Student: This site on a sigma-70 family RNA polymerase sigma factor from a Saprospiraceae bacterium mixes acidic side chains with greasy helix surface. How can a nanobody satisfy both?

The target is: MKPEELEALDLLRQEFKLEFAADPDLNQIIEQLADQVAYYLEHKPDLLFSYFYRMDIDEQDVAHVLNFPQEEPVNILLAKMIFYRQVARAQTKLHYRQSPIEWDFQDDPYSS

The starting nanobody is: QVQLQESGGGLVQPGGSLRLSCAASGFTSSIRIMRWYRQAPGEEREFVAFIFVRSGITNYADSVKGRFTISRDNGKNTLYLQMNSLKPEDTAVYFCVASLDDGSDSWGQGTQVTVSS

Folding the sequences together gives this model.
Amino acid sequence: MKPEELEALDLLRQEFKLEFAADPDLNQIIEQLADQVAYYLEHKPDLLFSYFYRMDIDEQDVAHVLNFPQEEPVNILLAKMIFYRQVARAQTKLHYRQSPIEWDFQDDPYSS
Amino acid sequence: QVQLQESGGGLVQPGGSLRLSCAASGFTSSIRIMRWYRQAPGEEREFVAFIFVRSGITNYADSVKGRFTISRDNGKNTLYLQMNSLKPEDTAVYFCVASLDDGSDSWGQGTQVTVSS
Repeated sequence: MKPEELEALDLLRQEFKLEFAADPDLNQIIEQLADQVAYYLEHKPDLLFSYFYRMDIDEQDVAHVLNFPQEEPVNILLAKMIFYRQVARAQTKLHYRQSPIEWDFQDDPYSS
Repeated sequence: QVQLQESGGGLVQPGGSLRLSCAASGFTSSIRIMRWYRQAPGEEREFVAFIFVRSGITNYADSVKGRFTISRDNGKNTLYLQMNSLKPEDTAVYFCVASLDDGSDSWGQGTQVTVSS
């Protein structure tokens, strides 16, 4: 797996309590995450949508997937949105690892 | 009112590569998802890949995963399909499809890909 994918997995294992025996492939990661997404959609949807907001996952893409039939199940597609959003965040973080400016989700990234 | 034009199809030997392009025009701001489908003679259309326009999140059919890469050019409304390690079973007409905000689809006319030994 790529470094950004490994970092995304590490963060998601903590947030969604994912458990793997050894060396999971991307399909296994997406499937377990999708099971957790299905659980949150059914039992704790407010937490899941709050997570989408915090992660800057496009709410219009989420609404589109929920409202219109797609080639894959909704929970799988939402899990891919979560995983690849984390991969993109990890890629940005690795790209800017020189002298890091501290990032806080509640603050402007340019605040001094 | 979205118009799609595919290009880049052709004849290639097994193990070879091709890159398909799809230029989108019209009300392209309404495009939510861009997709590739393919249809072999005498068969039903088969999903190949899609990409969410804003997020860039991708999905692939199992038969092409690891060999094909969907991408787009930011700001030019052009969709790409990079096809590597081509097999005779990849022979088909490839269609570009735009899925719009209202759930409707706009289809291109297709481009022929032929993989023959």

Tutor: Buried charges need polar partners, while nonpolar surface needs a close fit. Every structure and binding effect we discuss is computed, not measured. Numbering runs sequentially along each chain, without an antibody scheme. Substitutions are always in the binder, and the baseline is the best design so far.

Student: If Arg32→Lys/Arg35→Tyr were the only difference from the start, would binding remain the same?

Tutor: No, it is predicted to decrease. In the baseline's CDR1, Arg32 forms a salt bridge with target Asp61, hydrogen-bonds to Gln60 and rests against His64. Arg35 pairs with target Glu71 and hydrogen-bonds to Gln70. Lysine offers fewer hydrogen-bond donors and tyrosine no charge, so either could be responsible. The mutant has no reliable placement, leaving its contacts unknown.

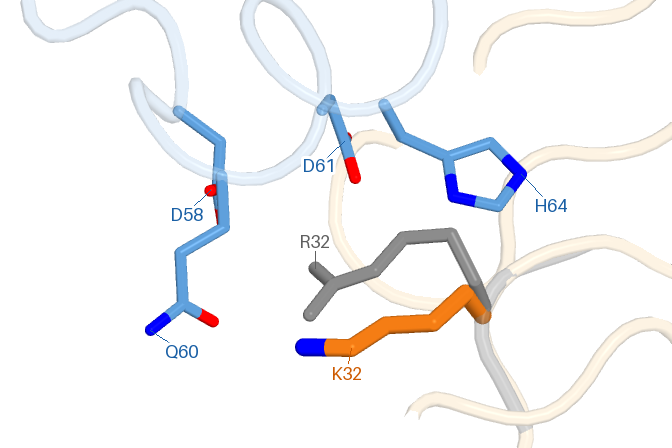
Arg32→Lys overlaid on the baseline pose near target Asp58, Gln60, Asp61 and His64, with the old side chain gray, the new orange and the target blue. These views use one predicted model apiece and draw its polar contacts as dashes; the text follows the consensus of the predictions, so the two can differ.

Student: Is binding preserved in the Phe52→Leu/Asp102→Gly mutant?

Tutor: No, predicted binding is reduced, and the pose is uncertain. Phe52 in CDR2 lies against target Asp61, Val65 and Met81, which leucine may cover less fully. Asp102 in CDR3 only grazes target Phe68, though glycine could loosen the loop.

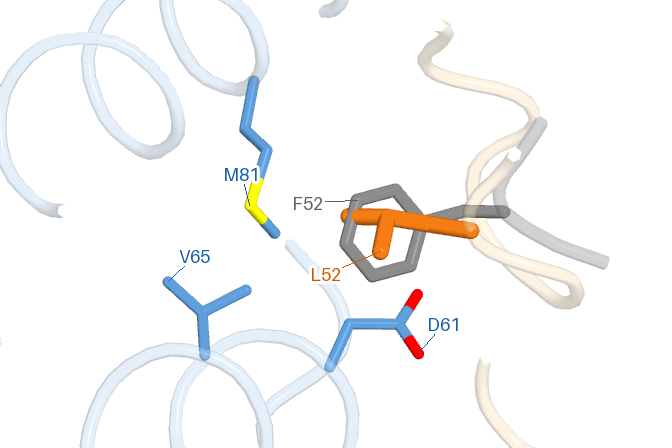
Phe52→Leu beside target Asp61, Val65 and Met81.

Student: Does Arg54→Lys/Gly103→Glu strengthen the hold on the target?

Tutor: No, modelled binding gets weaker, with no settled pose. Arg54 in CDR2 forms a salt bridge with target Asp58, and lysine keeps that charge. Gly103 in CDR3 brushes target His64 and Phe68, where glutamate adds bulk and charge, a possible cause.

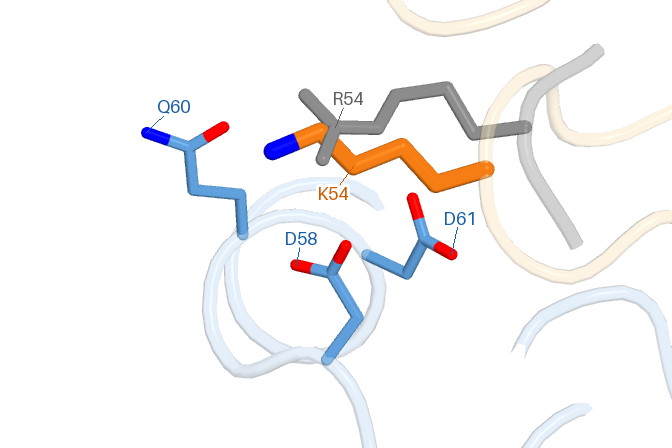
Arg54→Lys near target Asp58, Gln60 and Asp61.

Student: With only Phe52→Leu/Leu100→Arg, would binding stay the same?

Tutor: No, it is expected to decrease, again without a dependable pose. Leu100 in CDR3 has only slight contact with target His64. Two losing mutants now share Leu52, which casts suspicion on removing the ring without isolating it.

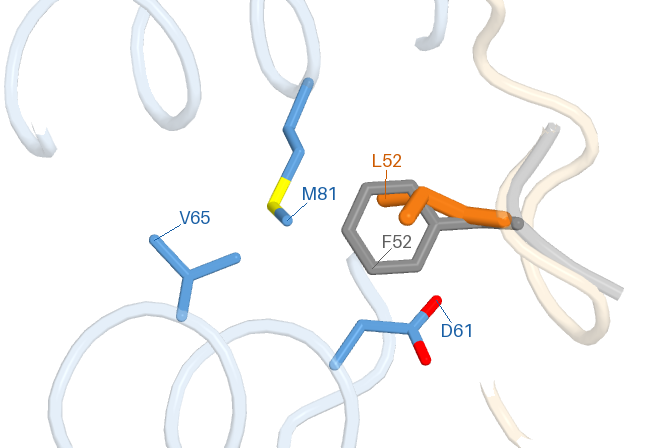
Phe52→Leu overlaid on the baseline pose by target Asp61, Val65 and Met81.

Student: Does binding survive Arg35→Tyr/Phe52→Ser?

Tutor: It is reduced in the prediction, and no clear arrangement emerges. Tyrosine cannot form a salt bridge with target Glu71, and serine is probably too small and polar to cover target Val65 and Met81.

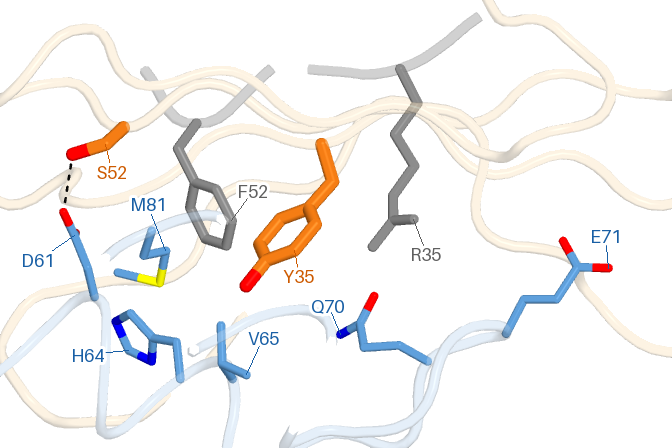
Phe52→Ser/Arg35→Tyr with target Asp61, His64, Val65, Gln70, Glu71 and Met81.

Student: Does Asp101→Leu/Asp102→Met tighten binding?

Tutor: No, computed binding weakens. These CDR3 aspartates only skim target Phe68, with Asp101 also near His64. Greasy replacements might seem suited to those rings, but the mutant finds no convincing pose. The old contacts don't explain this loss.

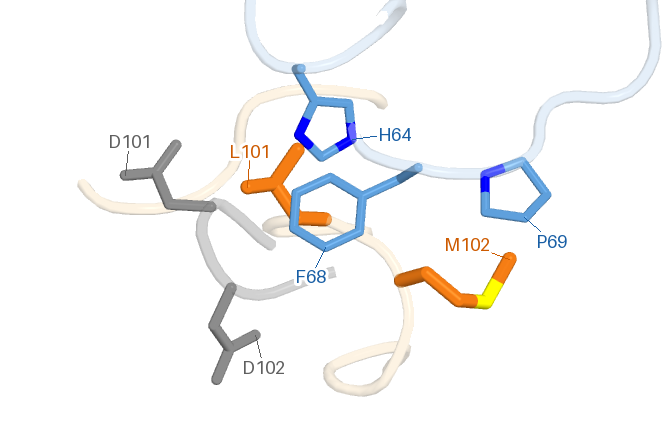
Asp101→Leu/Asp102→Met overlaid on the baseline pose near target His64, Phe68 and Pro69.

Student: Would Ile33→Phe/Asp105→Glu leave binding unchanged?

Tutor: No, it is predicted to fall, and the placement is unresolved. Ile33 in CDR1 sits against target His64, whereas Asp105 in CDR3 has no lasting target contact. A rigid ring may fit poorly at 33, although an indirect effect of Glu105 remains possible.

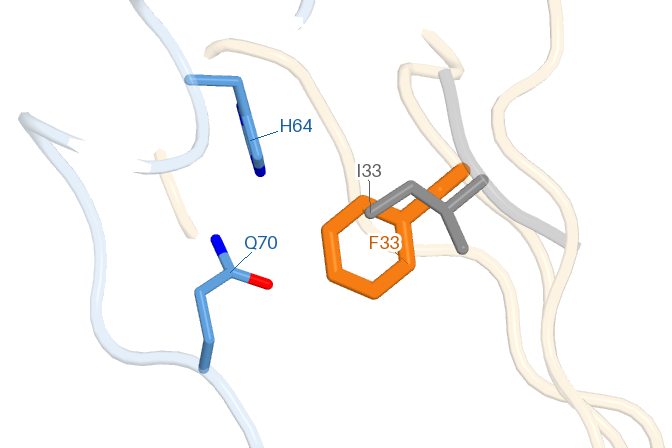
Ile33→Phe beside target His64 and Gln70.

Student: Is binding preserved with Leu100→Lys/Gly103→Asp?

Tutor: No, modelled binding is reduced, with no trustworthy pose. Both positions lie lightly against target His64, and 103 also against Phe68. New charges there might be costly to shield from water, or might reshape CDR3.

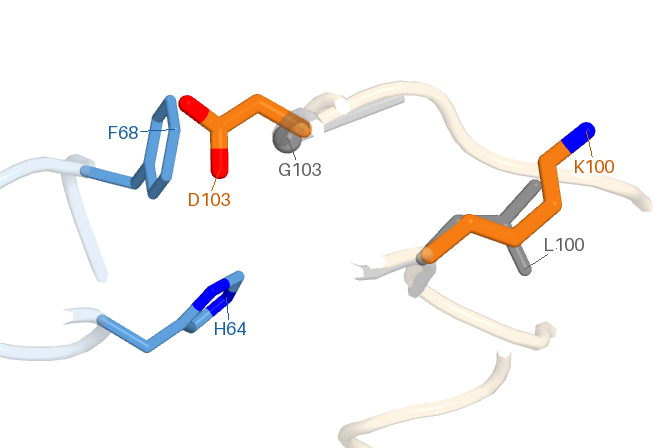
Gly103→Asp/Leu100→Lys overlaid on the baseline pose near target His64 and Phe68.

Student: Does Ser55→Lys/Asn59→Arg strengthen binding?

Tutor: No, predicted binding gets weaker, and the pose is doubtful. In CDR2, Ser55 hydrogen-bonds to target Asp61, and Asn59 to target Glu72 and Lys80. Positive charge sounds attractive near acids, but long side chains may overshoot these close partners, and arginine could repel Lys80.

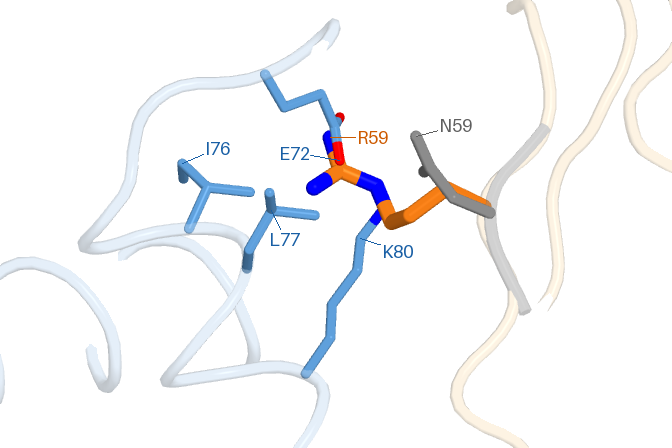
Asn59→Arg overlaid on the baseline pose by target Glu72, Ile76, Leu77 and Lys80.

Student: If Arg54→Asn/Ile57→Leu were the only difference, would binding remain the same?

Tutor: No, it is predicted to increase, so this mutant becomes the baseline. Asn54 gives up the salt bridge to target Asp58 and only brushes Asp58, Gln60 and Asp61. In the same loop, Leu57 keeps isoleucine's contact with target Met81 and also reaches Tyr84. The broader packing may explain the gain, though neither substitution appears alone. The salt bridge from 54 is evidently dispensable here.

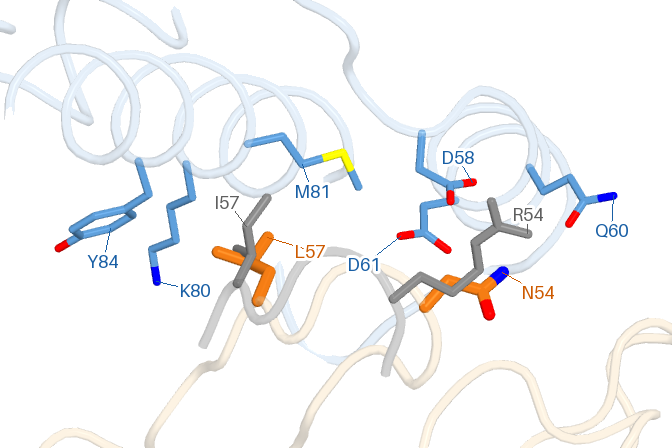
Ile57→Leu/Arg54→Asn with target Asp58, Gln60, Asp61, Lys80, Met81 and Tyr84.

Student: Is the new baseline's binding preserved with Leu57→Phe/Gly103→Leu?

Tutor: No, computed binding is greatly reduced, with no credible pose. Phenylalanine keeps position 57 nonpolar, as suits target Met81 and Tyr84. Leucine at 103 may crowd target His64 and Phe68 or restrict the backbone, but this pair cannot separate the effects.

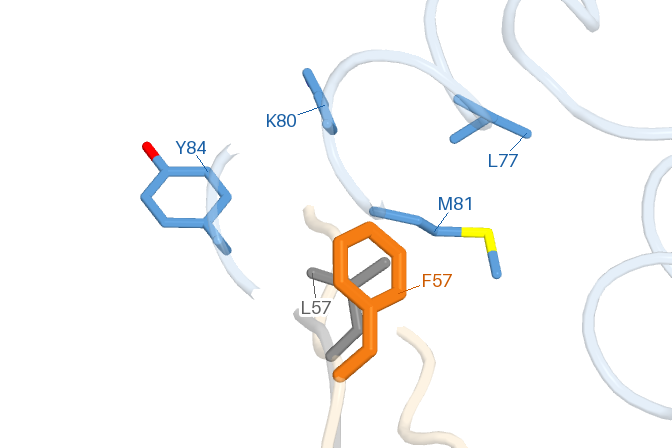
Leu57→Phe near target Leu77, Lys80, Met81 and Tyr84.

Student: Does Arg35→Ser/Phe52→Tyr improve the grip?

Tutor: No, predicted binding gets much weaker, and the placement is unreliable. Serine is probably too short to reach target Gln70 and Glu71. Tyrosine keeps the ring but may push a hydroxyl into the nonpolar patch at target Val65 and Met81.

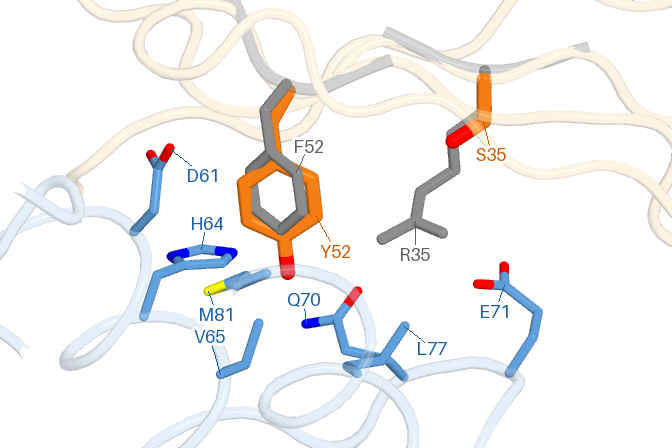
Phe52→Tyr/Arg35→Ser overlaid on the baseline pose with target Asp61, His64, Val65, Gln70, Glu71, Leu77 and Met81.

Student: Would binding stay the same with Met34→Glu/Leu57→Phe?

Tutor: No, it is expected to drop sharply, leaving the new contacts unknown. Met34 in CDR1 has no steady contact with the target. This position usually points into a nanobody's core, so a charge could disturb the neighboring loop residues. The share due to Phe57 is unclear.

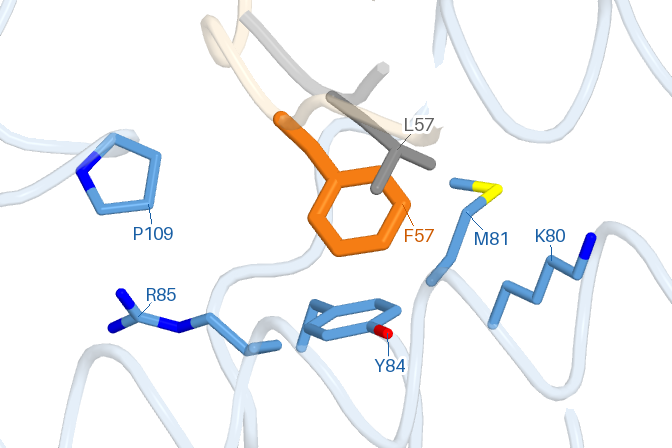
Leu57→Phe with target Lys80, Met81, Tyr84, Arg85 and Pro109.

Student: Is binding retained with Arg32→Lys/Gly103→Asn?

Tutor: No, it is far lower in the model, with no stable pose. Lysine may not reproduce arginine's simultaneous hold on target Gln60, Asp61 and His64. However, every replacement of Gly103 so far also comes in a losing mutant, so both are suspects.

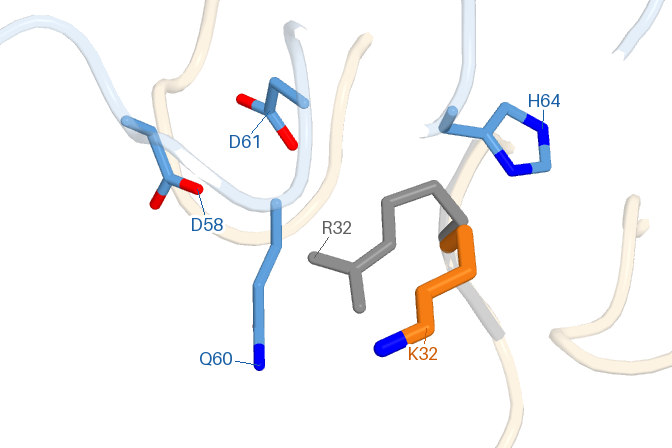
Arg32→Lys overlaid on the baseline pose near target Asp58, Gln60, Asp61 and His64.

Student: Does Phe52→Ile/Leu100→Phe strengthen binding?

Tutor: No, predicted binding becomes much weaker, and the pose is undetermined. Branched isoleucine may not match a flat ring against target Val65 and Met81, while Phe100 adds bulk near target His64. Staying hydrophobic is apparently not enough.

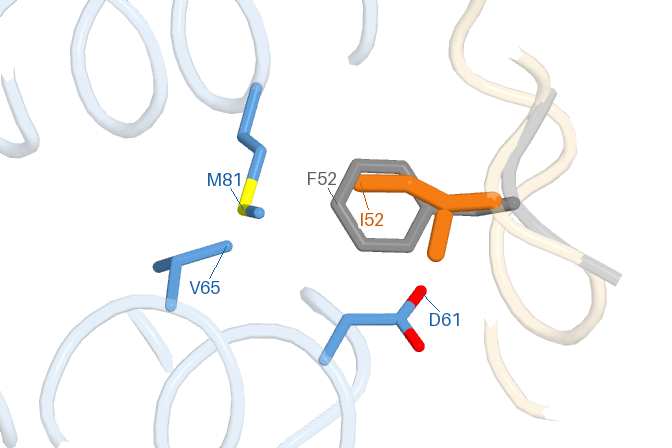
Phe52→Ile overlaid on the baseline pose by target Asp61, Val65 and Met81.

Student: Would Ile33→Gln/Phe52→His leave binding as it is?

Tutor: No, computed binding decreases greatly, with no convincing placement. Both substitutions put polar groups at packing positions, 33 against target His64 and 52 against target Val65 and Met81. They may lose water without gaining suitable partners.

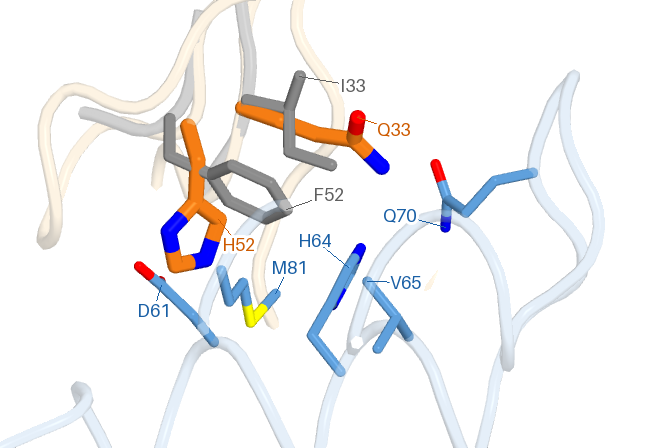
Phe52→His/Ile33→Gln with target Asp61, His64, Val65, Gln70 and Met81.

Student: Is binding preserved with Arg35→Trp/Asp102→Asn?

Tutor: No, it is predicted to be much reduced, and the pose is unclear. Asn102 is a modest change at the fringe, by target Phe68. The likelier cause is bulky, neutral tryptophan replacing a flexible, charged donor beside target Gln70 and Glu71.

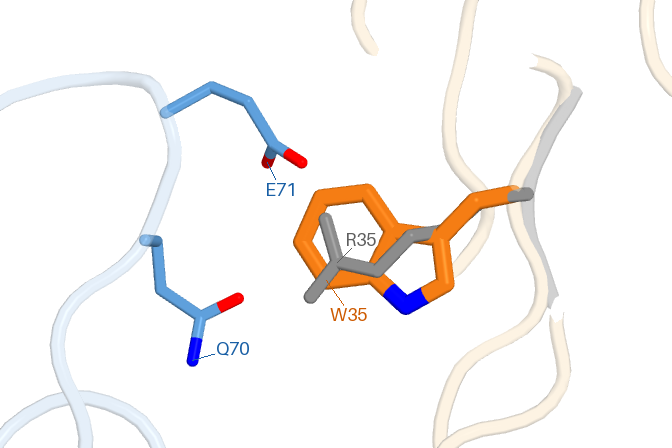
Arg35→Trp beside target Gln70 and Glu71.

Student: Does Ile33→Leu/Leu57→Phe strengthen the hold?

Tutor: Yes, predicted binding is much stronger, making this the baseline. Leu33 still rests against target His64. Phe57 leaves target Tyr84, keeps Met81 and gains Leu77 and Lys80, plausibly spreading its ring along the helix. Binder Arg32 also gains a salt bridge to target Asp58, the former partner of Arg54.

Student: So what does that say about the earlier Phe57 mutants?

Tutor: Their losses probably reflect Leu103 and Glu34, unless Phe57 needs Leu33 to work. Neither substitution here can take sole credit.

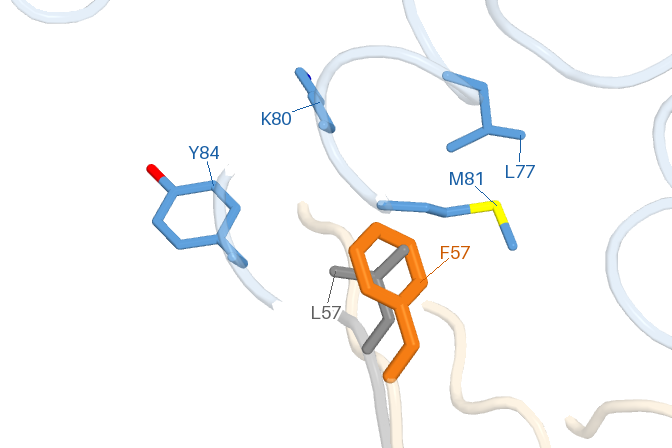
Leu57→Phe with target Leu77, Lys80, Met81 and Tyr84.

Student: Which design is best overall?

Tutor: That last one, carrying Ile33→Leu/Arg54→Asn/Leu57→Phe's combined result: Leu33, Asn54 and Phe57 in place of the starting isoleucine, arginine and isoleucine. Its modelled interface is confident, and its predicted binding far exceeds the start's.

Its sequence is: QVQLQESGGGLVQPGGSLRLSCAASGFTSSIRLMRWYRQAPGEEREFVAFIFVNSGFTNYADSVKGRFTISRDNGKNTLYLQMNSLKPEDTAVYFCVASLDDGSDSWGQGTQVTVSS

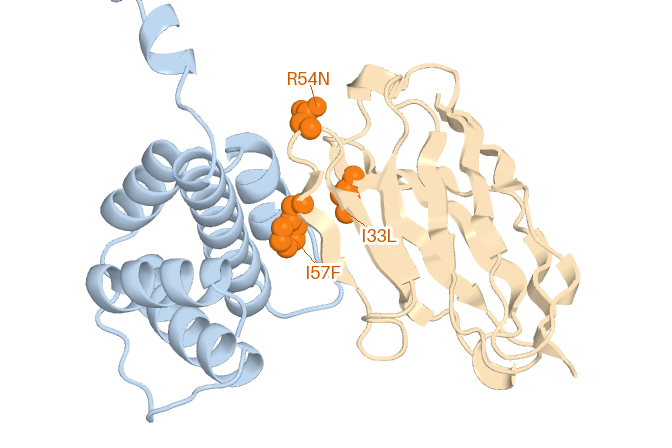
The whole final complex, with the target pale blue, the binder pale orange and side chains that differ from the start as orange spheres.

Student: What does this target want from a binder?

Tutor: The predictions favor nonpolar packing bordered by well-placed polar groups. Binder Phe50, Phe52 and Phe57 together cover target Val65, Leu77 and Met81, while aliphatic Leu33 meets target His64. Binder Arg32 engages target Asp58, Gln60 and Asp61, and binder Arg35 hydrogen-bonds to target Gln70, although its salt bridge to Glu71 is absent from the final model. Framework Tyr37 and Phe47 hold target Glu71. Compact Ser55 bonds to target Asp61, and Asn59 to target Glu72 and Lys80, while binder position 54 needs no charge.

They disfavor mutants that replace the binder's Phe52, Arg32, Arg35 or Gly103, lengthen its short hydrogen-bonding residues, charge position 34, or add bulk or new charges to CDR3. Since every substitution comes paired, these cautions are inferences, best supported where losses recur, as at Phe52 and Arg35.